# Tuning an antibody Fv against a DUF3108 protein

Our target is a DUF3108 domain-containing protein from Bacteroidales: MKRFLSIIILGSFAYMPLSAKVVRNYGSTSDNVLTFAVDSIDYRKDLTRVYGKIHGRPHTSNRIDEVQYISTGNAMMSTDIDGVDFRRYFQWEDDGLIPIEIDFPATKPDSGVQLLFTTAHGQSTTTVKKIATKHR

Our starting binder is an antibody Fv: VH: QVQLVQSGAEVKKPGASVKVSCKASGYTFTYYHMHWVRQAPGQGLEWMGYIYVEYQDIKYNEKFKGKATMTSDTSASTAYMELSSLRSDDTAVYYCARQPEPTPDDGSYWGQGTTVTVSS VL: DIVMTQSPSTLSASVGDRVTITCKASQSVISPLAWYQQKPGKAPKLLISDASSLQSGVPSRFSGSGSGTEFTLTISSLQPDDFATYFCQQYLGLPRTFGQGTKLEIK

Structure prediction before any mutation:
Amino acid sequence: MKRFLSIIILGSFAYMPLSAKVVRNYGSTSDNVLTFAVDSIDYRKDLTRVYGKIHGRPHTSNRIDEVQYISTGNAMMSTDIDGVDFRRYFQWEDDGLIPIEIDFPATKPDSGVQLLFTTAHGQSTTTVKKIATKHR
Amino acid sequence: QVQLVQSGAEVKKPGASVKVSCKASGYTFTYYHMHWVRQAPGQGLEWMGYIYVEYQDIKYNEKFKGKATMTSDTSASTAYMELSSLRSDDTAVYYCARQPEPTPDDGSYWGQGTTVTVSS
Amino acid sequence: DIVMTQSPSTLSASVGDRVTITCKASQSVISPLAWYQQKPGKAPKLLISDASSLQSGVPSRFSGSGSGTEFTLTISSLQPDDFATYFCQQYLGLPRTFGQGTKLEIK
């Protein structure tokens, strides 16, 4: 039996007045492996979606094999990614930025989130922590 | 100076209920999880669950589902844990705590503990 | 549930000794692993989080190491104030679970 139970949601939610709960704070990496700057986390009823940008030197490459979402209440594996493909090399263009979206099972907002990337060059950690004040 | 101050010791008979309070100060109460941990006499520590106050997100250790009920009062910066249908093996010290989190965080803070004694 | 197994259950040592307490997890906890010190009648005190991160105000003679399933707490030069019971705790998964404790007795 898996550590995490998948919940099948039957039907769509009604329209929400605001869909995104913005959690902004710090991105971090463990060593030189992968820099990911988190823009926001959308805590939907059917999934949790992390928006951000991976940074790299132009014309270099990497590969993301999986991402773990680790918080007080959760230890979840990514279910999907957009902007790059899991287990497939990508290359940064001249601007050194690739926007990505990472999907996880639905959850409620948490006080902080650690995103653990497993890449071709090792593991990388990005930390997101809820802040009392808006970003400026 | 984060501080968690719990309600005083309780002596109860089997079948009764008890509600332990934990008043928080020195931080924004809604931004953190409040955990509850018990320690039976001469025993180790046992995690009971948490409440994440902002969203009223509550997780129980399965062992304590139906026994413990966690709530909070944001206007009073106070967390509560109610134990129902008390038995003698519910005798323990009960702590509220902020605990370390998987993300980098600034430590752990514990209440002084509330001794609940269940005897006939 | 992730079972945390500490060894030894009781440890006797002299002031100045180097002591090591081990904690094993029944499955990988990556690095969300804490070490606590508890003295009689007191709440536990966090010493180390995330396997190796020393908490503010904790003496540098305390250190933690390990990852995955095996973790150690080391006191490099035992002091009289270190007389206590020590617990590890994993906080990767729910329920959070503690080791059964190690009572450190100073000769």
């Amino acid at each position: 039996m898996k550590r995490f139970l998948s919940i099948i949601i039957l039907g769509s939610f009604a329209y929400m007045p605001l869909s995104a709960k913005v959690v902004r704070n710090y991105g971090s990496t463990s060593d030189n492996v992968l820099t990911f700057a988190v823009d926001s986390i959308d805590y939907r009823k059917d999934l949790t979606r992390v928006y951000g940008k991976i940074h790299g030197r132009p014309h270099t490459s990497n590969r993301i094999d999986e991402v773990q979402y680790i918080s007080t209440g959760n230890a979840m594996m990514s279910t999907d990614i957009d902007g790059v493909d899991f287990r497939r090399y990508f290359q940064w263009e001249d601007d050194g930025l690739i926007p990505i979206e990472i999907d996880f099972p639905a959850t409620k907002p948490d006080s902080g989130v650690q995103l653990l990337f497993t890449t071709a060059h090792g593991q990388s950690t990005t930390t997101v922590k809820k802040i009392a004040t808006k970003h400026r | 100076q984060v501080q968690l101050v719990q309600s005083g010791a309780e002596v109860k008979k089997p079948g009764a209920s008890v509600k332990v309070s934990c008043k928080a100060s020195g931080y924004t109460f809604t931004y953190y999880h409040m955990h509850w941990v018990r320690q039976a006499p001469g025993q180790g520590l046992e995690w009971m669950g948490y409440i994440y106050v902002e969203y009223q997100d509550i997780k129980y250790n399965e062992k304590f589902k139906g026994k413990a009920t966690m709530t909070s009062d944001t206007s009073a910066s106070t967390a509560y844990m109610e134990l129902s249908s008390l038995r003698s093996d519910d005798t323990a010290v009960y702590y509220c705590a902020r605990q370390p989190e998987p993300t980098p965080d600034d430590g752990s803070y514990w209440g002084q503990g509330t001794t609940v004694t269940v005897s006939s | 549930d992730i079972v945390m197994t500490q060894s030894p259950s009781t440890l006797s040592a002299s002031v100045g000794d180097r002591v090591t307490i081990t904690c094993k997890a029944s499955q990988s906890v990556i690095s969300p692993l804490a070490w606590y010190q508890q003295k009689p009648g007191k709440a536990p005190k966090l010493l180390i989080s995330d396997a190796s991160s020393l908490q503010s105000g904790v003496p540098s003679r305390f250190s933690g190491s390990g990852s995955g399933t095996e973790f150690t707490l080391t006191i490099s030069s035992l002091q009289p104030d270190d007389f206590a019971t020590y617990f590890c705790q994993q906080y990767l998964g729910l329920p959070r679970t503690f080791g059964q404790g190690t009572k450190l007795e100073i000769k």

Every structure and outcome here comes from computation, and nothing has been measured. Binder residues carry H: or L: for the heavy or light chain, target residues have no prefix, and numbering runs sequentially along each chain.

Let's look at the site in two halves. One runs from Ile70 into a loop ending at Ala75. H:His33, H:Tyr50 and H:Glu101 gather around Thr72, while L:Leu92 and L:Leu94 of CDR-L3 cover Ile70, Ala75 and Gly73. The other half is rich in lysine. CDR-H2 lies along the loop from Lys108 to Ser111, and salt bridges join H:Glu54 to Lys130 and H:Asp105 to Lys129. CDR-H3 reaches across both halves.

Each round is compared with the parent, meaning the best design so far.

## 1. H:Y52R + L:R96T

This pair is predicted to weaken binding. In the parent, H:Tyr52 of CDR-H2 rests against Asp110 and Ser111, and L:Arg96 of CDR-L3 just grazes Thr72. You might expect an arginine to suit Asp110, but it also replaces a flat packing surface with a flexible cation near several lysines. The variant cannot be placed reliably on the target, and either substitution could be responsible. We keep the starting design.

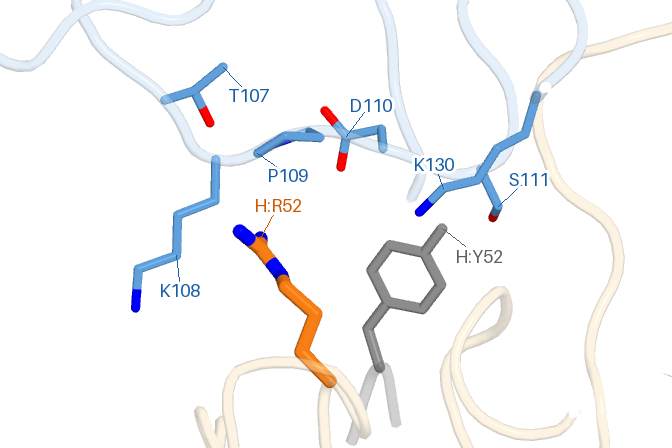
H:Y52R beside the Thr107 to Ser111 stretch and Lys130, with the old side chain gray, the new one orange and target residues blue. In every panel, a dashed line is a polar contact in that particular model; the text counts only contacts that most of the models share.

## 2. H:E54Y + H:D57Y

With two CDR-H2 acids turned into tyrosines, predicted affinity decreases, so the parent stays. H:Glu54 pairs with Lys130, and H:Asp57 lies against Lys108. We have no dependable picture of the new contacts, but removing negative charge beside two lysines plausibly costs more than the rings return.

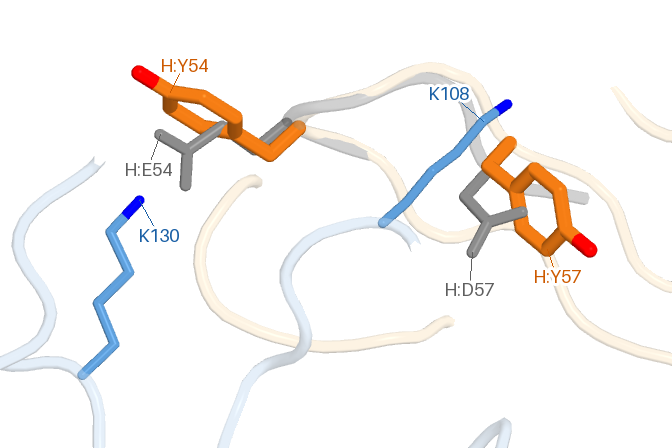
H:E54Y + H:D57Y laid onto the parent's pose, with Lys108 and Lys130.

## 3. H:Y55F + L:I30V

These conservative substitutions underperform in silico and are dropped. H:Tyr55 sits against Lys21 and Pro109 and hydrogen-bonds to Lys130, while L:Ile30 of CDR-L1 meets Leu116. Phenylalanine keeps the ring without its hydroxyl, and valine is a carbon shorter than isoleucine. Either loss could matter, though the variant's binding mode is too uncertain to tell us which.

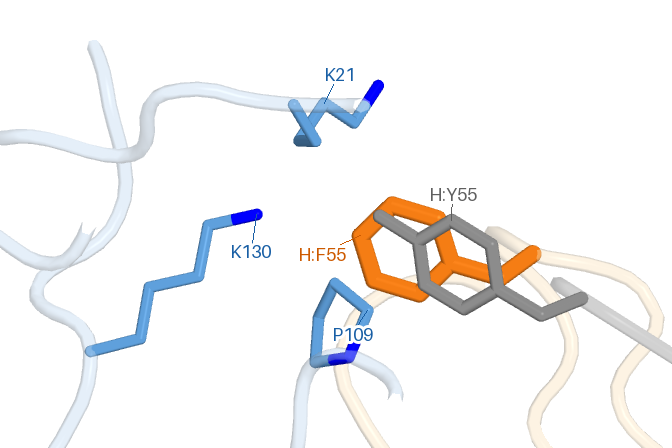
H:Y55F with Lys21, Pro109 and Lys130.

## 4. H:E54D + L:G93N

This combination is predicted to strengthen binding greatly. The shorter H:Asp54 keeps the salt bridge to Lys130. In CDR-L3, L:Gly93 has no consistent target contact, whereas L:Asn93 brushes Ala75. Elsewhere, H:Tyr31 picks up His135.

These modest changes hardly explain so large an effect. Replacing glycine may restrain the loop, but we cannot divide the credit. Both substitutions go into the new parent.

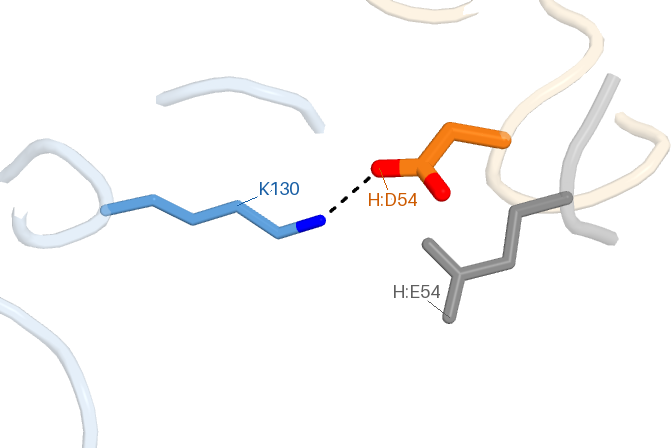
H:E54D next to Lys130.

## 5. L:I30S + L:L94R

Here predicted affinity decreases sharply, and we keep the parent. Two hydrophobic contacts are at stake: L:Ile30 with Leu116, and L:Leu94 with Gly73. Serine offers little nonpolar surface, and arginine brings a long, charged side chain to a close approach against the target backbone. Lost packing is a reasonable inference, although no trustworthy complex emerges.

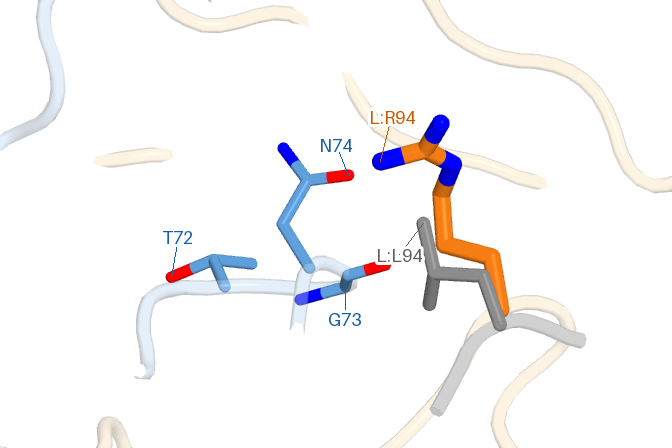
L:L94R with Thr72, Gly73 and Asn74.

## 6. H:Y55D + L:L94N

Together these are predicted to destabilize the complex severely, so neither is kept. The parent's H:Tyr55 touches Lys21, Pro109 and Asp110 and hydrogen-bonds to Lys130, while L:Leu94 covers Gly73. The new contacts are unresolved. Aspartate's charge looks suitable among lysines, but both replacements are small and polar, and probably give up useful packing.

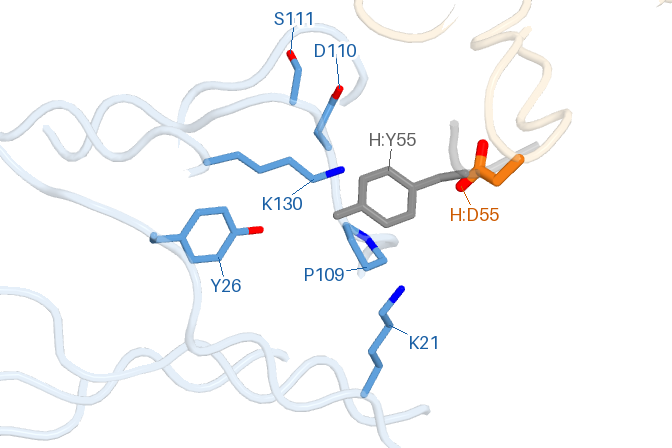
H:Y55D overlaid on the parent's pose, among Lys21, Pro109, Asp110 and Lys130.

## 7. H:D54E + L:P32F

This variant outperforms the parent in silico. H:Glu54 returns, still paired with Lys130, and the contact between H:Tyr31 and His135 disappears. In CDR-L1, L:Pro32 makes no lasting contact, but L:Phe32 reaches both Ile70 and Gln114.

An aromatic ring spanning those strand residues is an appealing explanation, though it is not tested alone. The result also suggests that the gain in round 4 can survive without aspartate. This becomes our parent.

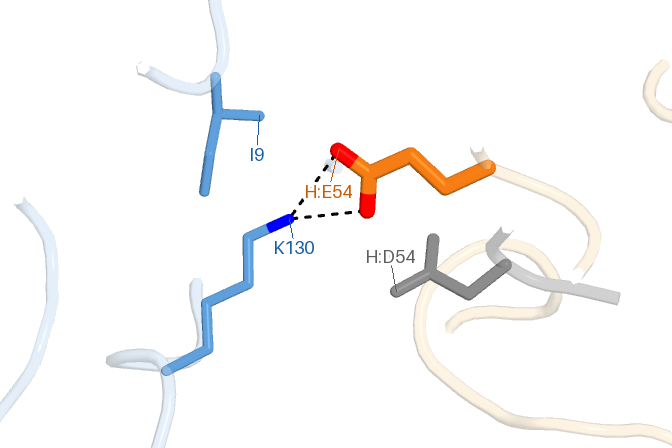
H:D54E with Lys130 and Ile9.

## 8. H:Y50W + H:E54W

The two tryptophans are predicted to impair binding substantially, and the parent stands. H:Tyr50 normally sits against Thr72, and H:Glu54 supplies the charge opposite Lys130. Without a credible arrangement for the variant, we can only suspect crowding, loss of the salt bridge, or both. As in round 2, an aromatic replacement for H:Glu54 belongs to a losing pair.

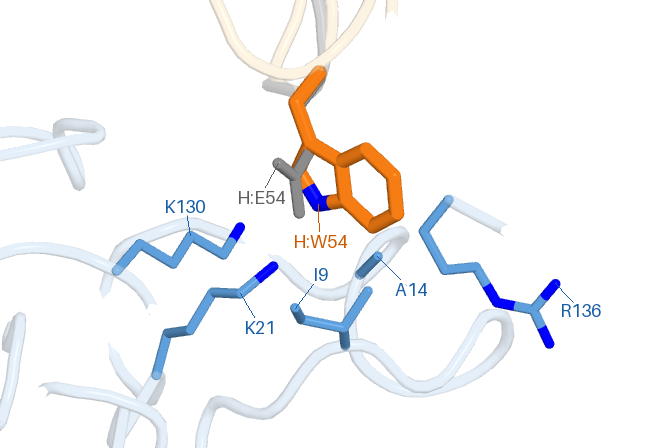
H:E54W placed on the parent's pose, with target residues including Lys21, Lys130 and Arg136.

## 9. H:P104E

This single CDR-H3 substitution is predicted to weaken binding. The backbone of H:Pro104 hydrogen-bonds to Lys129, whereas glutamate only skims Lys129 and Ser111. H:His33 gains a hydrogen bond to Asp110, and H:Pro102 gains contact with Thr72.

Now look at the light chain. L:Asn93 loses the hydrogen bond it makes in the parent to the Ala75 backbone, and L:Leu94 loses both its packing and its backbone hydrogen bond with Asn74. Proline's rigidity may help seat the whole Fv, and we retain it.

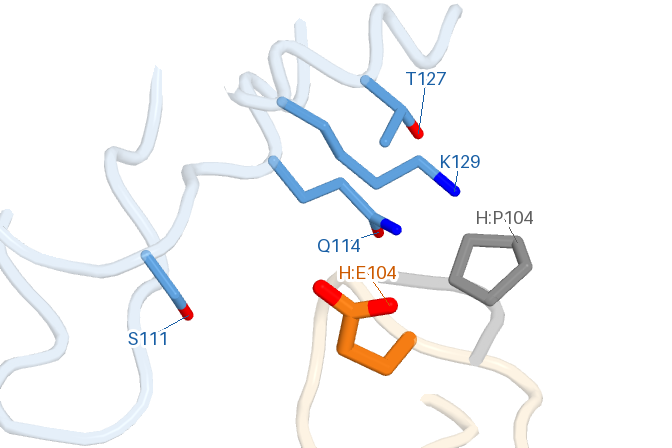
H:P104E with Ser111, Gln114, Thr127 and Lys129.

## 10. L:R96T

On its own, this substitution from round 1 underperforms badly in silico. L:Arg96 makes only glancing contact with Thr72, and the threonine variant has no reliable docked position, so direct contacts don't explain the penalty. The arginine lies near where the two variable domains usually meet, and may support the surrounding loops. It stays.

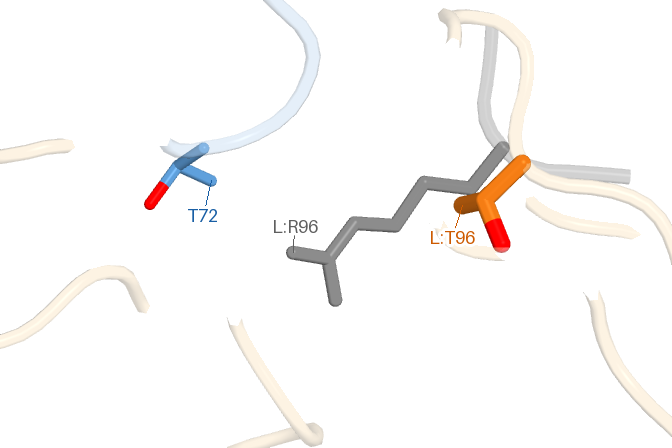
L:R96T near Thr72.

## 11. H:E101A

Predicted affinity increases with this CDR-H3 substitution. H:Glu101 presses against Thr72 and hydrogen-bonds to it, while alanine scarcely reaches it. The backbone hydrogen bond from H:Pro104 to Lys129 also goes.

So the contacts don't account for the gain. Perhaps burying a carboxylate against a neutral threonine costs more in lost hydration than a hydrogen bond repays. We carry H:Ala101 forward.

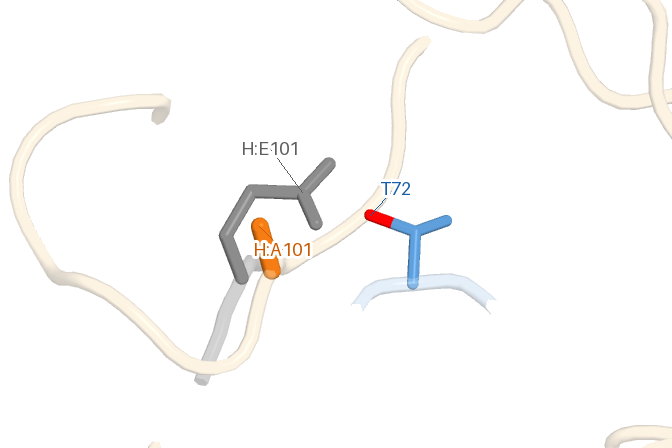
H:E101A beside Thr72.

## 12. L:R96T

In the new parent, this substitution is again predicted to destabilize the complex severely, and we discard it. This time we can inspect the result. The faint contact with Thr72 fades, L:Asn93 loses its hydrogen bond to Ala75, and L:Leu94 neither packs against nor bonds to Asn74. That supports the idea that L:Arg96 holds CDR-L3 in place. Since H:Glu101 is already gone, pairing with that acid is unlikely to be the whole story.

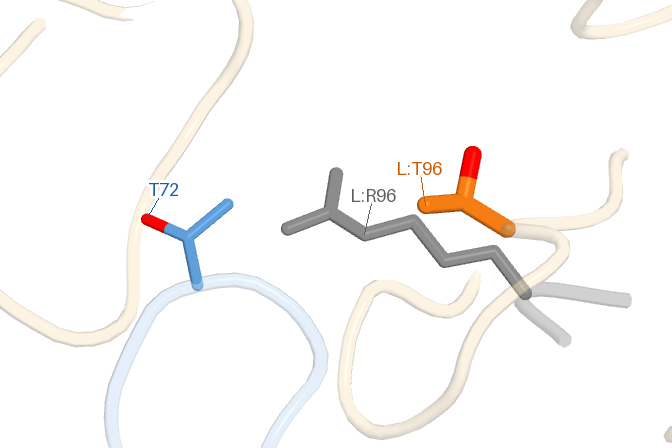
L:R96T shown with Thr72.

## 13. L:L92I

Predicted affinity is essentially unchanged. Both isomers touch Ala75 and form a backbone-to-backbone hydrogen bond with it, but isoleucine gives up leucine's contact with Ile70. That contact seems dispensable, perhaps because L:Phe32 and H:Pro102 also cover Ile70. The parent keeps leucine.

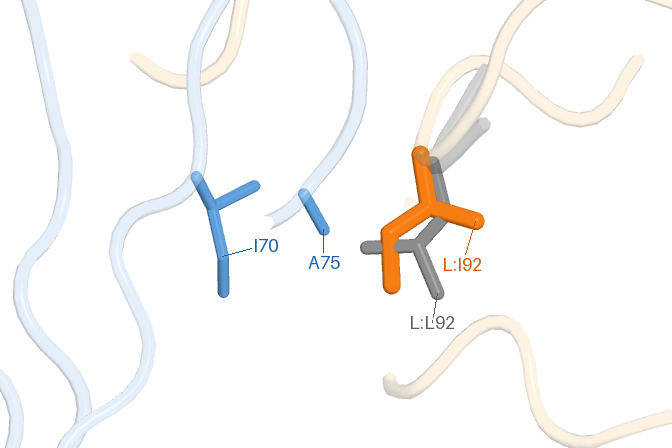
L:L92I with Ile70 and Ala75.

## 14. L:F32I + L:L94Q

This pair is predicted to impair binding and is not carried forward. L:Ile32 still meets Ile70 but lacks phenylalanine's contact with Gln114. L:Gln94 preserves the backbone hydrogen bond to Asn74 but loses leucine's packing against Gly73 and Asn74. Both positions shed packing, so either or both could explain the decline.

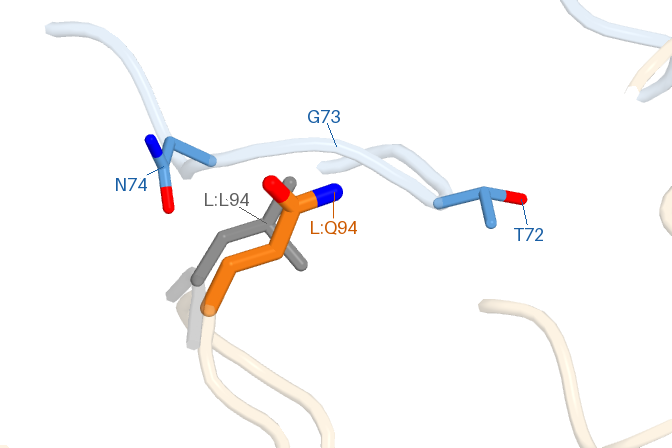
L:L94Q alongside Thr72, Gly73 and Asn74.

## What this target wants from a binder

The best design is the parent from round 11. It carries H:E101A + L:P32F + L:G93N relative to the start, and is predicted to bind far more strongly, with a confidently modelled interface.

Here is its sequence: VH: QVQLVQSGAEVKKPGASVKVSCKASGYTFTYYHMHWVRQAPGQGLEWMGYIYVEYQDIKYNEKFKGKATMTSDTSASTAYMELSSLRSDDTAVYYCARQPAPTPDDGSYWGQGTTVTVSS VL: DIVMTQSPSTLSASVGDRVTITCKASQSVISFLAWYQQKPGKAPKLLISDASSLQSGVPSRFSGSGSGTEFTLTISSLQPDDFATYFCQQYLNLPRTFGQGTKLEIK

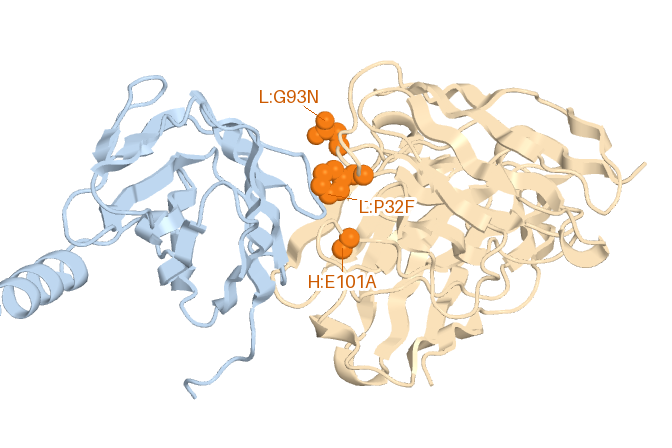
The whole final complex, with the target pale blue, the binder pale orange and the side chains that differ from the start as orange spheres.

On the lysine-rich half, the predictions favor acids and tyrosines. Glutamate or aspartate at H:54 pairs with Lys130, H:Asp105 pairs with Lys129, and H:Asp57 lies against Lys108. H:Tyr52 covers Asp110, while H:Tyr55 combines ring packing with a hydrogen bond to Lys130.

From Ile70 to Ala75, they favor nonpolar packing and hydrogen bonds involving the backbone. That means an aromatic L:Phe32 across Ile70 and Gln114, leucine or isoleucine at L:92, asparagine at L:93 and leucine at L:94. Beside Thr72, which H:His33 and H:Tyr50 already cover, a small neutral H:Ala101 is preferred to glutamate. H:Pro104 and especially L:Arg96 appear to support the interface beyond their own contacts.

The predictions argue against threonine at L:96 and glutamate at H:104. With less certainty, because these substitutions come in pairs, they also disfavor aromatics in place of the CDR-H2 acids, replacing that loop's contacting tyrosines, shrinking L:Ile30, and polar or charged side chains at L:94.